# A nanobody against a Vibrionaceae fructose phosphotransferase

The starting design was a nanobody (VHH) that sat with its CDR3 loop stretched along a strand of its target, the protein-N(pi)-phosphohistidine--D-fructose phosphotransferase from Vibrionaceae. All structures and binding effects described here were computed, and none were measured.

Target sequence: MRIVAITACPTGIAHTYMAADKLTETAKKLGITIKVETQGAMGIENRLTEQDVERADIVILAADINVEQSDRFNKHRCLEVSIQDALQHPRRIFSQCQQLLLTHQ

Starting nanobody: QVQLVESGGGLVQPGGSLRLSCVDSRSPFSIMTPNWYRQAPGKERELVAALSSDGTTKYADSVKGRFTISRDNAKNTVYLQMRDLKPEDTAVYYCNLILGEFRLRLPWGQGTQVTVSS

Computed backbone of the complex, before any changes:
Amino acid sequence: MRIVAITACPTGIAHTYMAADKLTETAKKLGITIKVETQGAMGIENRLTEQDVERADIVILAADINVEQSDRFNKHRCLEVSIQDALQHPRRIFSQCQQLLLTHQ
Amino acid sequence: QVQLVESGGGLVQPGGSLRLSCVDSRSPFSIMTPNWYRQAPGKERELVAALSSDGTTKYADSVKGRFTISRDNAKNTVYLQMRDLKPEDTAVYYCNLILGEFRLRLPWGQGTQVTVSS
Repeated sequence: MRIVAITACPTGIAHTYMAADKLTETAKKLGITIKVETQGAMGIENRLTEQDVERADIVILAADINVEQSDRFNKHRCLEVSIQDALQHPRRIFSQCQQLLLTHQ
Repeated sequence: QVQLVESGGGLVQPGGSLRLSCVDSRSPFSIMTPNWYRQAPGKERELVAALSSDGTTKYADSVKGRFTISRDNAKNTVYLQMRDLKPEDTAVYYCNLILGEFRLRLPWGQGTQVTVSS
């Protein structure tokens, strides 16, 4: 299972990066391949390439604000969560992703 | 893969009615939460109606009392009944299905055009 994610929060500083780290760390423990783009005060970092997005099974939008360049994901399944969900419930987020893939066969 | 198919749009005079449909034959439809959005030229996509799994409905202020969202689980279909249509309702209408504890949104379909004009 390949996942790509975006993190973004109104201030664009600590919580944006903490959520990205939390998602990355949790995915690693679960054996899930992930790449996380952050959209913070410094702009877009670790930007998802077209190839990253095209190969992804699910997109996680962990954002409390509108995600920049969201048109990239129009043809993908998107899990829309808050930054707080990504910080507090990362395992449950990935559990739902796994359940969706099983029911969509 | 999974693709939502919207239909029922068209050209209609002010005060007219249309019923939009959205079909998805592959997903576990009965446990999904349907939403309708619309996008007018030059504007962002906006939520128009939502039907929660407990049967609770939510509508944008601009359409309250005129639009009704409903579903038919036997046909895997979501409806948007639009009445008393106005020129400002002109837009491409999209449905979306939300699954699970966190809001998993399926890919957007092509939408269906609604045009309200004399």

Residues are numbered sequentially along each chain, without an antibody numbering scheme.

At the centre of the interface, binder Arg103 and Arg105 paired backbone to backbone with target Glu80 and Cys78, respectively, and both formed salt bridges with Glu80. Binder Phe102 lay between that strand and the neighbouring helix, against target Leu79, Val81, Asp85, Arg92, Ile93 and Gln96. Binder Leu104 covered target Arg77, Leu79 and Leu100, while binder Glu101 paired with target Arg92.

Further along, binder Pro107 and Trp108 rested on the target loop from Asn74 to Arg77, and binder Val2 reached His104 in the target's C-terminal tail. Each design was made from the best one so far, the current lead.

## CDR3 and the target strand

The first design carried I98T. Of the two, the starting nanobody and this variant, the better predicted binder was the variant, which became the current lead. Position 98 lies at the start of CDR3, and neither isoleucine nor threonine kept up a contact with the target there. A hydrogen bond appeared elsewhere, between binder Glu44 and target Asn66. The smaller, more polar side chain may have let the nanobody settle differently, but the local contacts did not explain the gain.

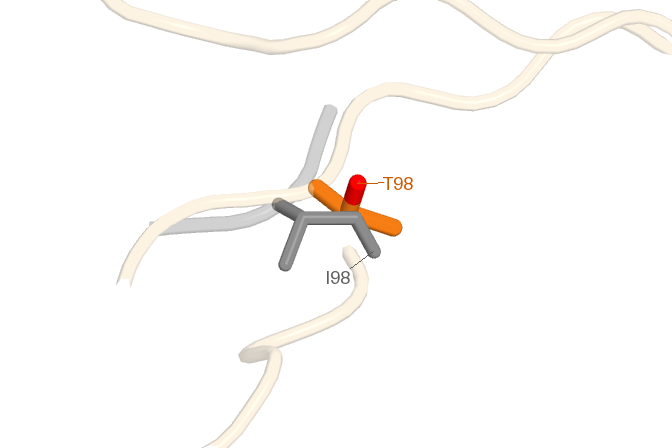
I98T, with no target residue near enough to draw; close-ups show the old side chain in gray, the new one in orange and target residues in blue. In every panel, a dashed line is a polar contact in that particular model; only those that persist from model to model count as bonds in the text.

The predicted effect of T33S+P34A+F102D on affinity was strongly detrimental, and the current lead stayed. The variant could not be placed reliably on the target. Binder Thr33 and Pro34, in CDR1, had been outside the interface, whereas Phe102 had lain against target Leu79, Val81 and Ile93. An aspartate would bring a charge into that greasy patch, close to target Asp85. That made it my main suspect, though the mutations were not separated here.

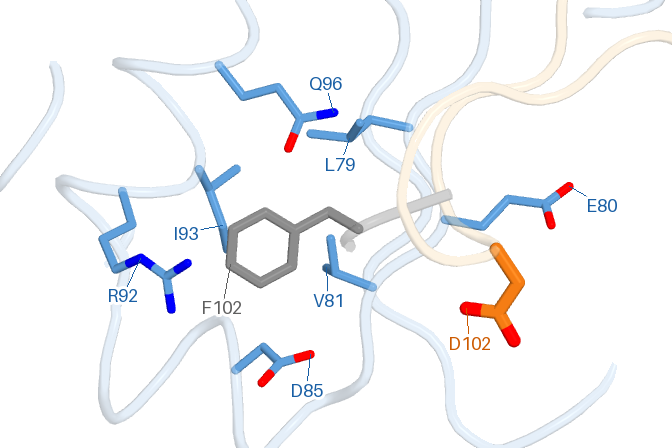
F102D laid onto the earlier pose, among target Leu79, Val81, Asp85, Arg92 and Ile93.

Under F102G alone, the modelled affinity moved sharply downward, and the mutation was dropped. Again no dependable binding mode emerged. Glycine removes the ring that had covered the hydrophobic patch, and it loosens a backbone that in the current lead hydrogen-bonded to target Glu80. Losing the phenylalanine was evidently damaging enough without adding a charge.

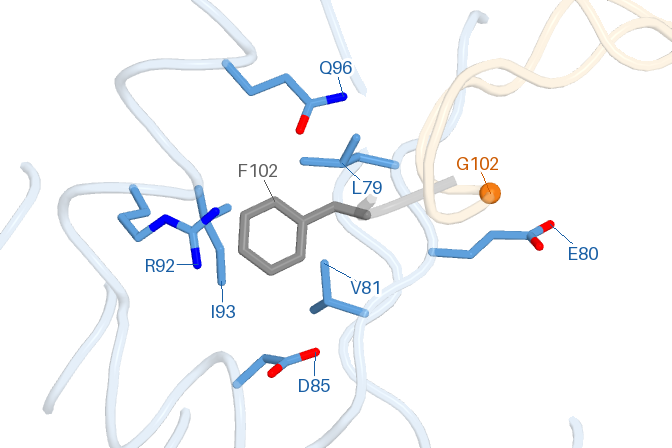
F102G superimposed on the earlier pose, with target Leu79, Glu80, Val81 and Ile93.

If I had to sum up the prediction for R105F in a word, it would be worse, so the arginine stayed. Binder Arg105 had paired with the backbone of target Cys78, lain along Cys78 and Glu80, and made a salt bridge to the latter. With phenylalanine, the pose became uncertain. An aromatic ring offers surface but cannot answer a carboxylate, so I inferred that charge and flexible reach mattered here.

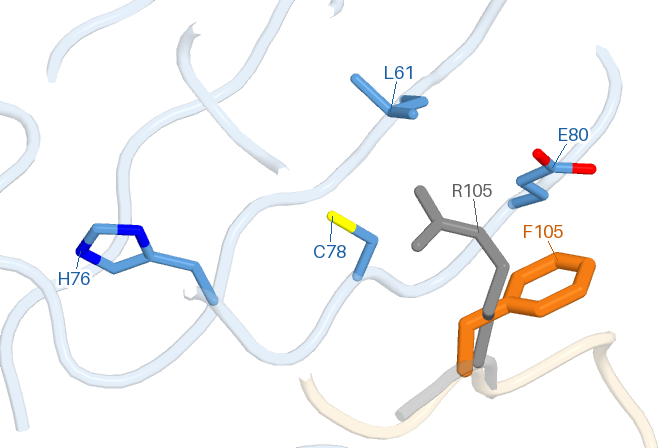
R105F beside target Leu61, His76, Cys78 and Glu80.

Between the current lead and L99R+R103M+P107T, the better predicted binder was the current lead, by a wide margin. Binder Leu99 had only grazed target Gln96 and Leu100, but Arg103 had held a salt bridge to target Glu80, and Pro107 had fitted against target Lys75, His76 and Arg77. The variant found no convincing placement. Methionine gives up the charge and threonine the rigid ring, and either loss, or the new arginine, could have contributed.

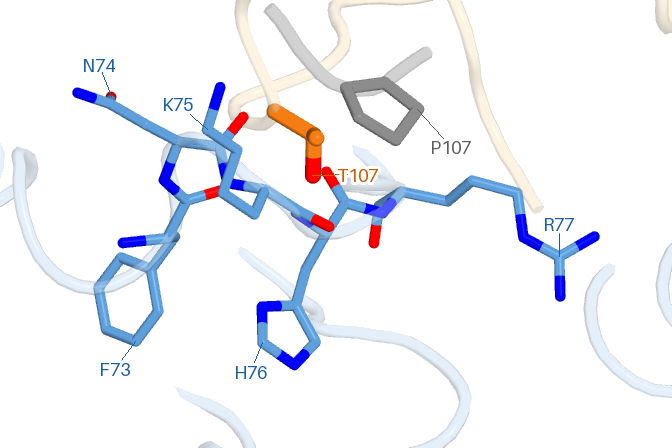
P107T laid onto the earlier pose, next to target Phe73 through Arg77.

For F102L+L104I+R105M, the expected effect on affinity was heavily detrimental, and the design was set aside. Its position on the target was unresolved. Leucine keeps binder position 102 hydrophobic but lacks the broad, flat face of phenylalanine. Isoleucine shifts the branch point of the side chain that had met target Leu79 and Leu100, and methionine cannot form a salt bridge with target Glu80. Hydrophobic character alone did not seem sufficient for this stretch.

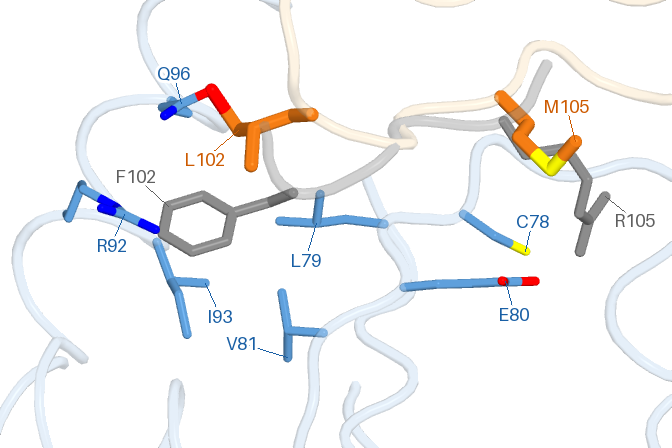
F102L+R105M, with target Cys78 through Val81, Arg92, Ile93 and Gln96.

With E101G+L104K+R105T, computed affinity fell steeply, leaving the current lead in place. The mutations removed the charges that had linked binder Glu101 to target Arg92 and binder Arg105 to target Glu80. They also put a lysine where leucine had covered target Leu79 and Leu100. Any of these could be costly, and there was no trustworthy complex to help me choose among them.

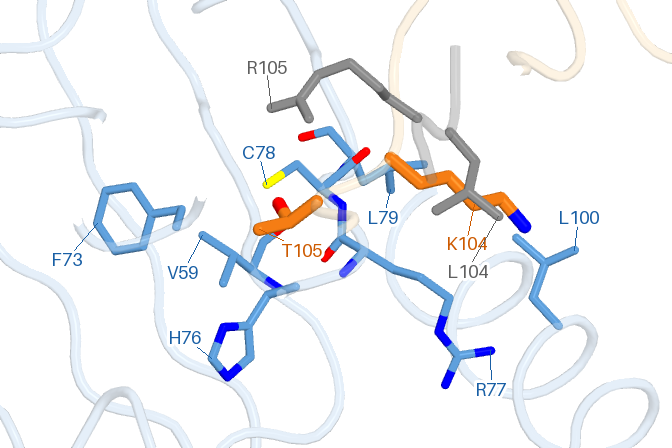
L104K+R105T overlaid on the earlier pose, near target Arg77, Cys78, Leu79 and Leu100.

In short, F102Q+R103L was predicted to be much worse, and it was not kept. The nanobody no longer had a well-defined seat. The pair reversed the local chemistry, offering a polar amide to target Leu79, Val81 and Ile93 and a hydrocarbon to the charged Glu80. Both mismatches were plausible causes.

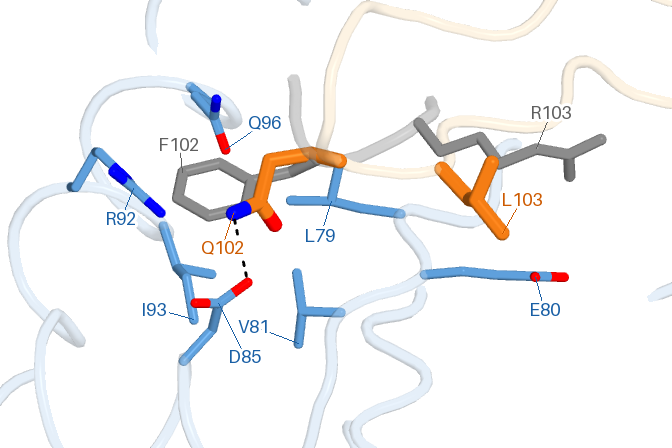
F102Q+R103L, with target Leu79, Glu80, Val81, Arg92 and Ile93.

Of the current lead and F102W+R105Q, the current lead was by far the better binder in the models. The variant's docking was unreliable. Tryptophan preserves aromatic character but may have been too bulky for the space between strand and helix, while glutamine can hydrogen-bond but brings no charge to target Glu80. Since replacing binder Arg105 had already hurt on its own, I could not pin this result on the tryptophan.

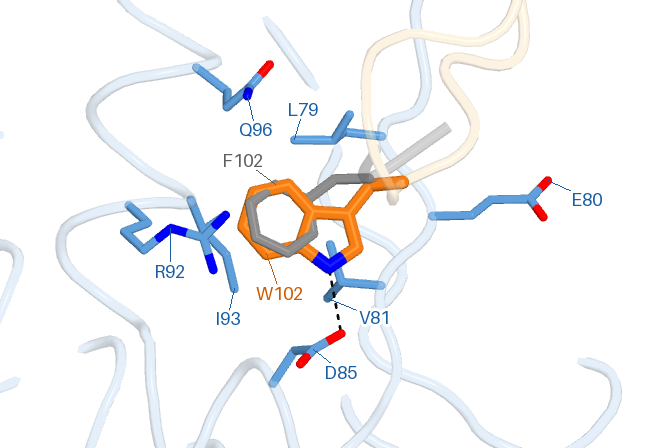
F102W among target Leu79, Val81, Asp85, Arg92, Ile93 and Gln96.

## CDR1, CDR2 and the rim of the interface

The computed effect of P28I+T56S+K58N on affinity was beneficial, and this design became the current lead. Binder position 28 in CDR1 and positions 56 and 58 in CDR2 had no lasting contact with the target before or after. Elsewhere, binder Leu106 lost its packing against target Arg77. Removing a proline might have freed CDR1 to rearrange, but the contacts gave no explanation, and no single mutation could take the credit.

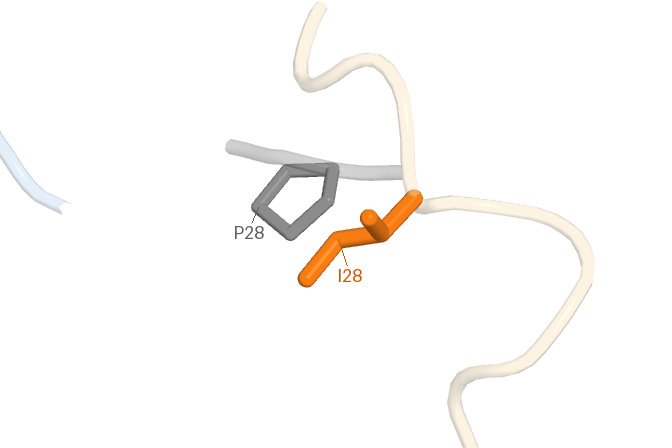
P28I, with no target residue close enough to be shown.

Under M32L+N58K+R103G, predicted affinity dropped a long way, and the current lead was retained. Binder Met32 and Asn58 had been clear of the target, while Arg103 had paired with the backbone of target Glu80. The variant could not be positioned with confidence. Glycine can make the same backbone bonds, but its flexibility may have destabilized the extended CDR3; indirect effects from the other mutations also remained possible.

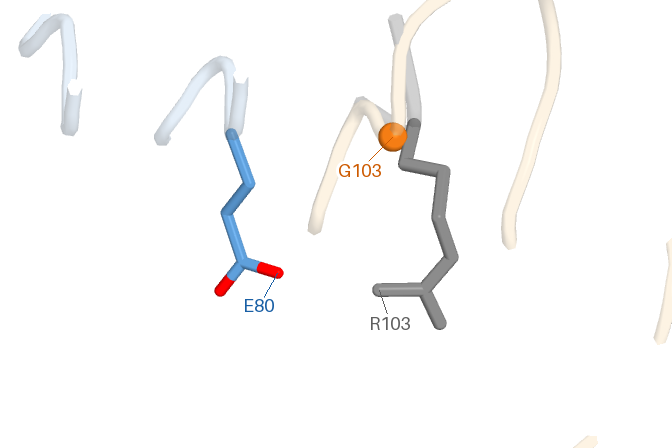
R103G opposite target Glu80.

My one word for the modelled binding of F29Y+S30D would be worse, and the current lead did not change. Neither CDR1 position engaged the target consistently, with the old side chains or the new. The added hydroxyl and negative charge thus had no partner across the interface, though that alone did not account for the decline.

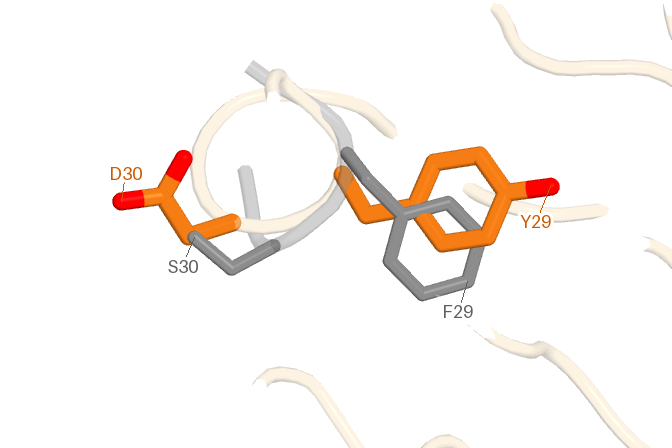
F29Y+S30D, with no target residue within drawing distance.

Set against the current lead, F29Y+S30D+P34A was the better predicted binder, and it took over. Binder Tyr29 now rested against target Leu100 and Gln105, while Asp30 and Ala34 stayed out of contact. CDR3 shifted too. Binder Phe102 reached target Leu100 and gave up Val81 and its backbone bond to Glu80. Binder Trp108 gained a hydrogen bond to target Asn74, and the salt bridge from binder Glu101 to target Arg92 disappeared.

Only P34A distinguished this design from the previous one, so in this background it made the difference. My reading was that releasing the proline let CDR1 bring the tyrosine to the target, where its ring suited the leucine and its polar edge the glutamine. Whether P34A would help alone was not tested.

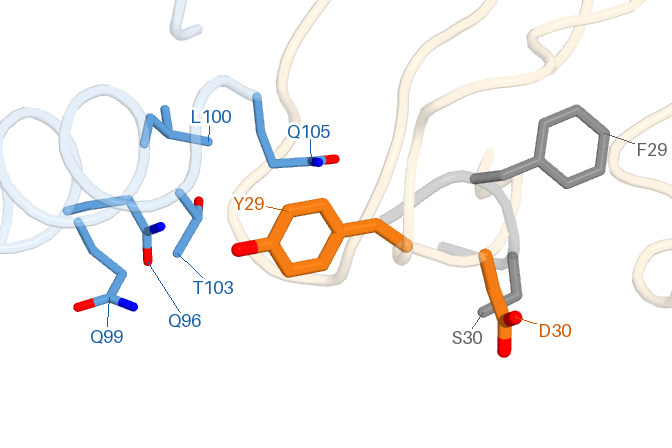
F29Y+S30D, with the old binder laid onto the new pose beside target Gln96, Gln99, Leu100, Thr103 and Gln105.

## The target's loop, helix and tail

The modelled effect of F102K+L106F on affinity was severely detrimental, and neither mutation was carried forward. Binder Phe102 had by now been lying against target Leu79, Gln96 and Leu100, while Leu106 merely brushed target His76. No clear pose was found for the variant. Lysine would put a charge against those target leucines, a plausible penalty, and the effect of the larger residue at 106 could not be read separately.

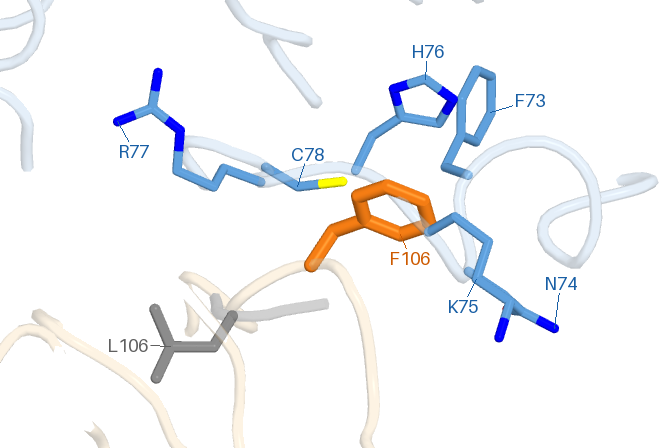
L106F placed on the earlier pose, alongside target Phe73 through Cys78.

Under T33S+L106V, expected affinity moved upward, making this the current lead. Binder position 33 remained away from the target, and Val106 lacked even the glancing contact that leucine had made with target His76. The new contacts came at the nanobody's N-terminus, where Gln1 lay against and hydrogen-bonded to target Arg77 and paired with the backbone of target His104. The smaller side chains may have allowed a subtle repositioning, but I could not say which mattered.

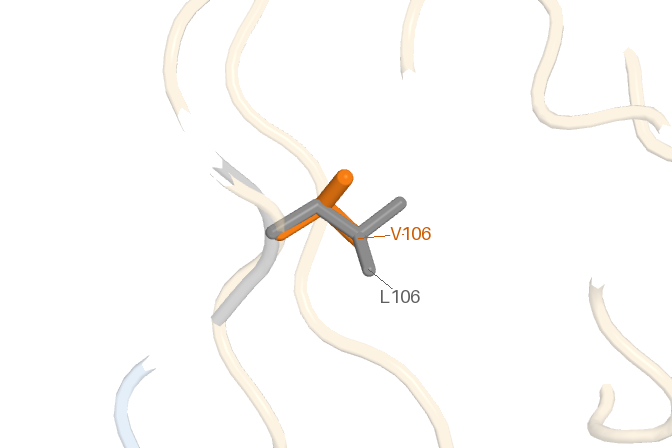
L106V, with no target residue near enough to appear.

I would sum up the prediction for I28T+Y29F+N58K as much worse, and the design was discarded. Binder Ile28 had leaned on target Gln105 and made a backbone hydrogen bond to it, whereas threonine only skimmed that residue. Phe29 lost the contacts that tyrosine had made with target Leu100 and Gln105, and binder position 58 stayed remote.

Binder Gln1 also let go of target Arg77 and His104. Older interactions returned, from binder Glu44, Glu101 and Phe102 to target Asn66, Arg92 and Glu80, respectively. The nanobody seemed to have slipped back toward its earlier seating, which suggested that holding the tail was worth more than those recovered contacts.

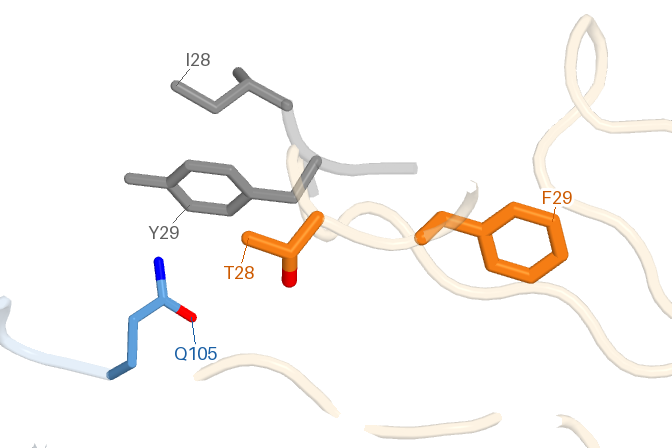
I28T+Y29F near target Gln105, with the old binder laid onto the new pose.

Of the current lead and R103P+L104W+P107L, the far better predicted binder was the current lead. The variant had no credible docking geometry. Proline at binder position 103 lacks both the charge and the backbone NH that arginine could offer target Glu80. Tryptophan might crowd the spot where binder Leu104 had met target Leu100, and leucine replaced the compact ring that had fitted against target Lys75 to Arg77. Their separate costs remained unknown.

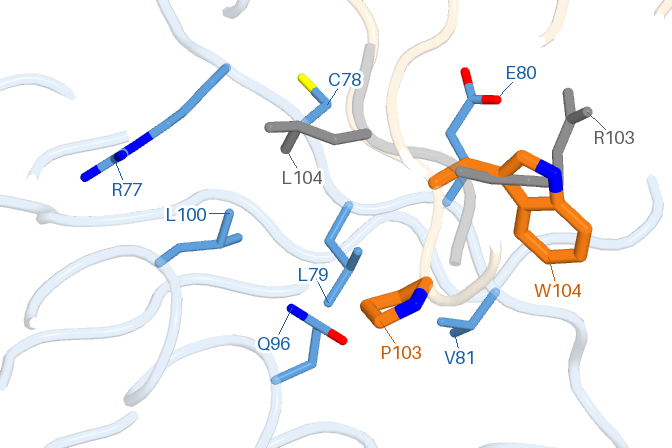
R103P+L104W laid onto the earlier pose, with target Arg77 through Val81, Gln96 and Leu100.

The predicted effect of Y29K+F102L+L104F on affinity was strongly detrimental, so the current lead stood. Binder Tyr29, Phe102 and Leu104 had all converged on target Leu100, with Tyr29 also touching target Gln105 and Phe102 target Gln96. The variant's placement was too uncertain to interpret. Adding a charge while exchanging the aromatic and aliphatic shapes probably disrupted that hydrophobic cluster.

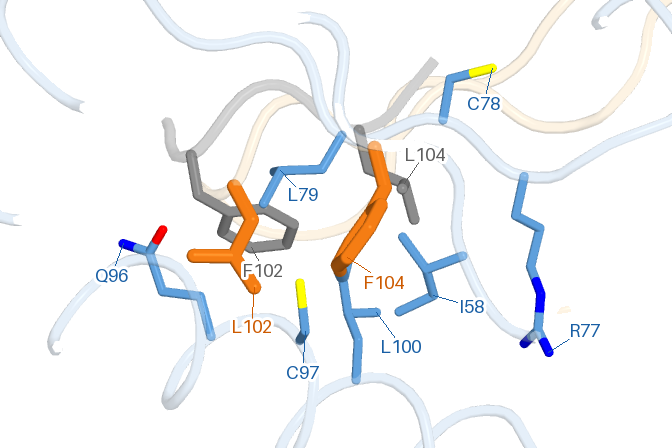
F102L+L104F, with target Arg77, Leu79, Gln96, Cys97 and Leu100.

## The interface as a whole

The best design was the one produced by T33S+L106V. It carried P28I+F29Y+S30D+T33S+P34A+T56S+K58N+I98T+L106V relative to the start, was predicted to bind far better, and had a confidently modelled interface.

Final nanobody: QVQLVESGGGLVQPGGSLRLSCVDSRSIYDIMSANWYRQAPGKERELVAALSSDGSTNYADSVKGRFTISRDNAKNTVYLQMRDLKPEDTAVYYCNLTLGEFRLRVPWGQGTQVTVSS

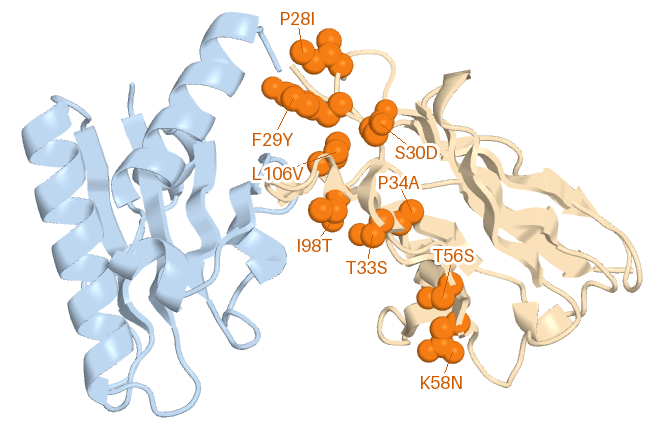
The final complex, with the target in pale blue, the binder in pale orange and side chains that differ from the start as orange spheres.

The predictions favored an extended CDR3 paired with target Cys78 and Glu80, with arginines at binder positions 103 and 105 to meet the glutamate's charge. They favored an aromatic Phe102 and an aliphatic Leu104 against the helix around target Leu100, and binder Pro107 and Trp108 against the loop from target Asn74 to Arg77. The evidence was most direct for Phe102 and Arg105, each mutated alone. Arg103, Leu104 and Pro107 changed only in combinations, and Trp108 was never varied.

The predicted gains came from mutations outside that core. The favored arrangement brought binder Ile28 and Tyr29 against target Gln105, with the tyrosine also covering Leu100, apparently helped by alanine in place of proline at binder position 34. Binder Gln1, Val2 and Arg26 completed the hold on the tail, while the Glu101 salt bridge and the contacts at position 106 appeared dispensable. On these predictions, the things to avoid were removing the ring at 102, putting charge into the hydrophobic cluster, neutralizing the arginines facing Glu80, introducing glycine or proline into the paired strand, and loosening CDR1's grip on the target's C-terminus.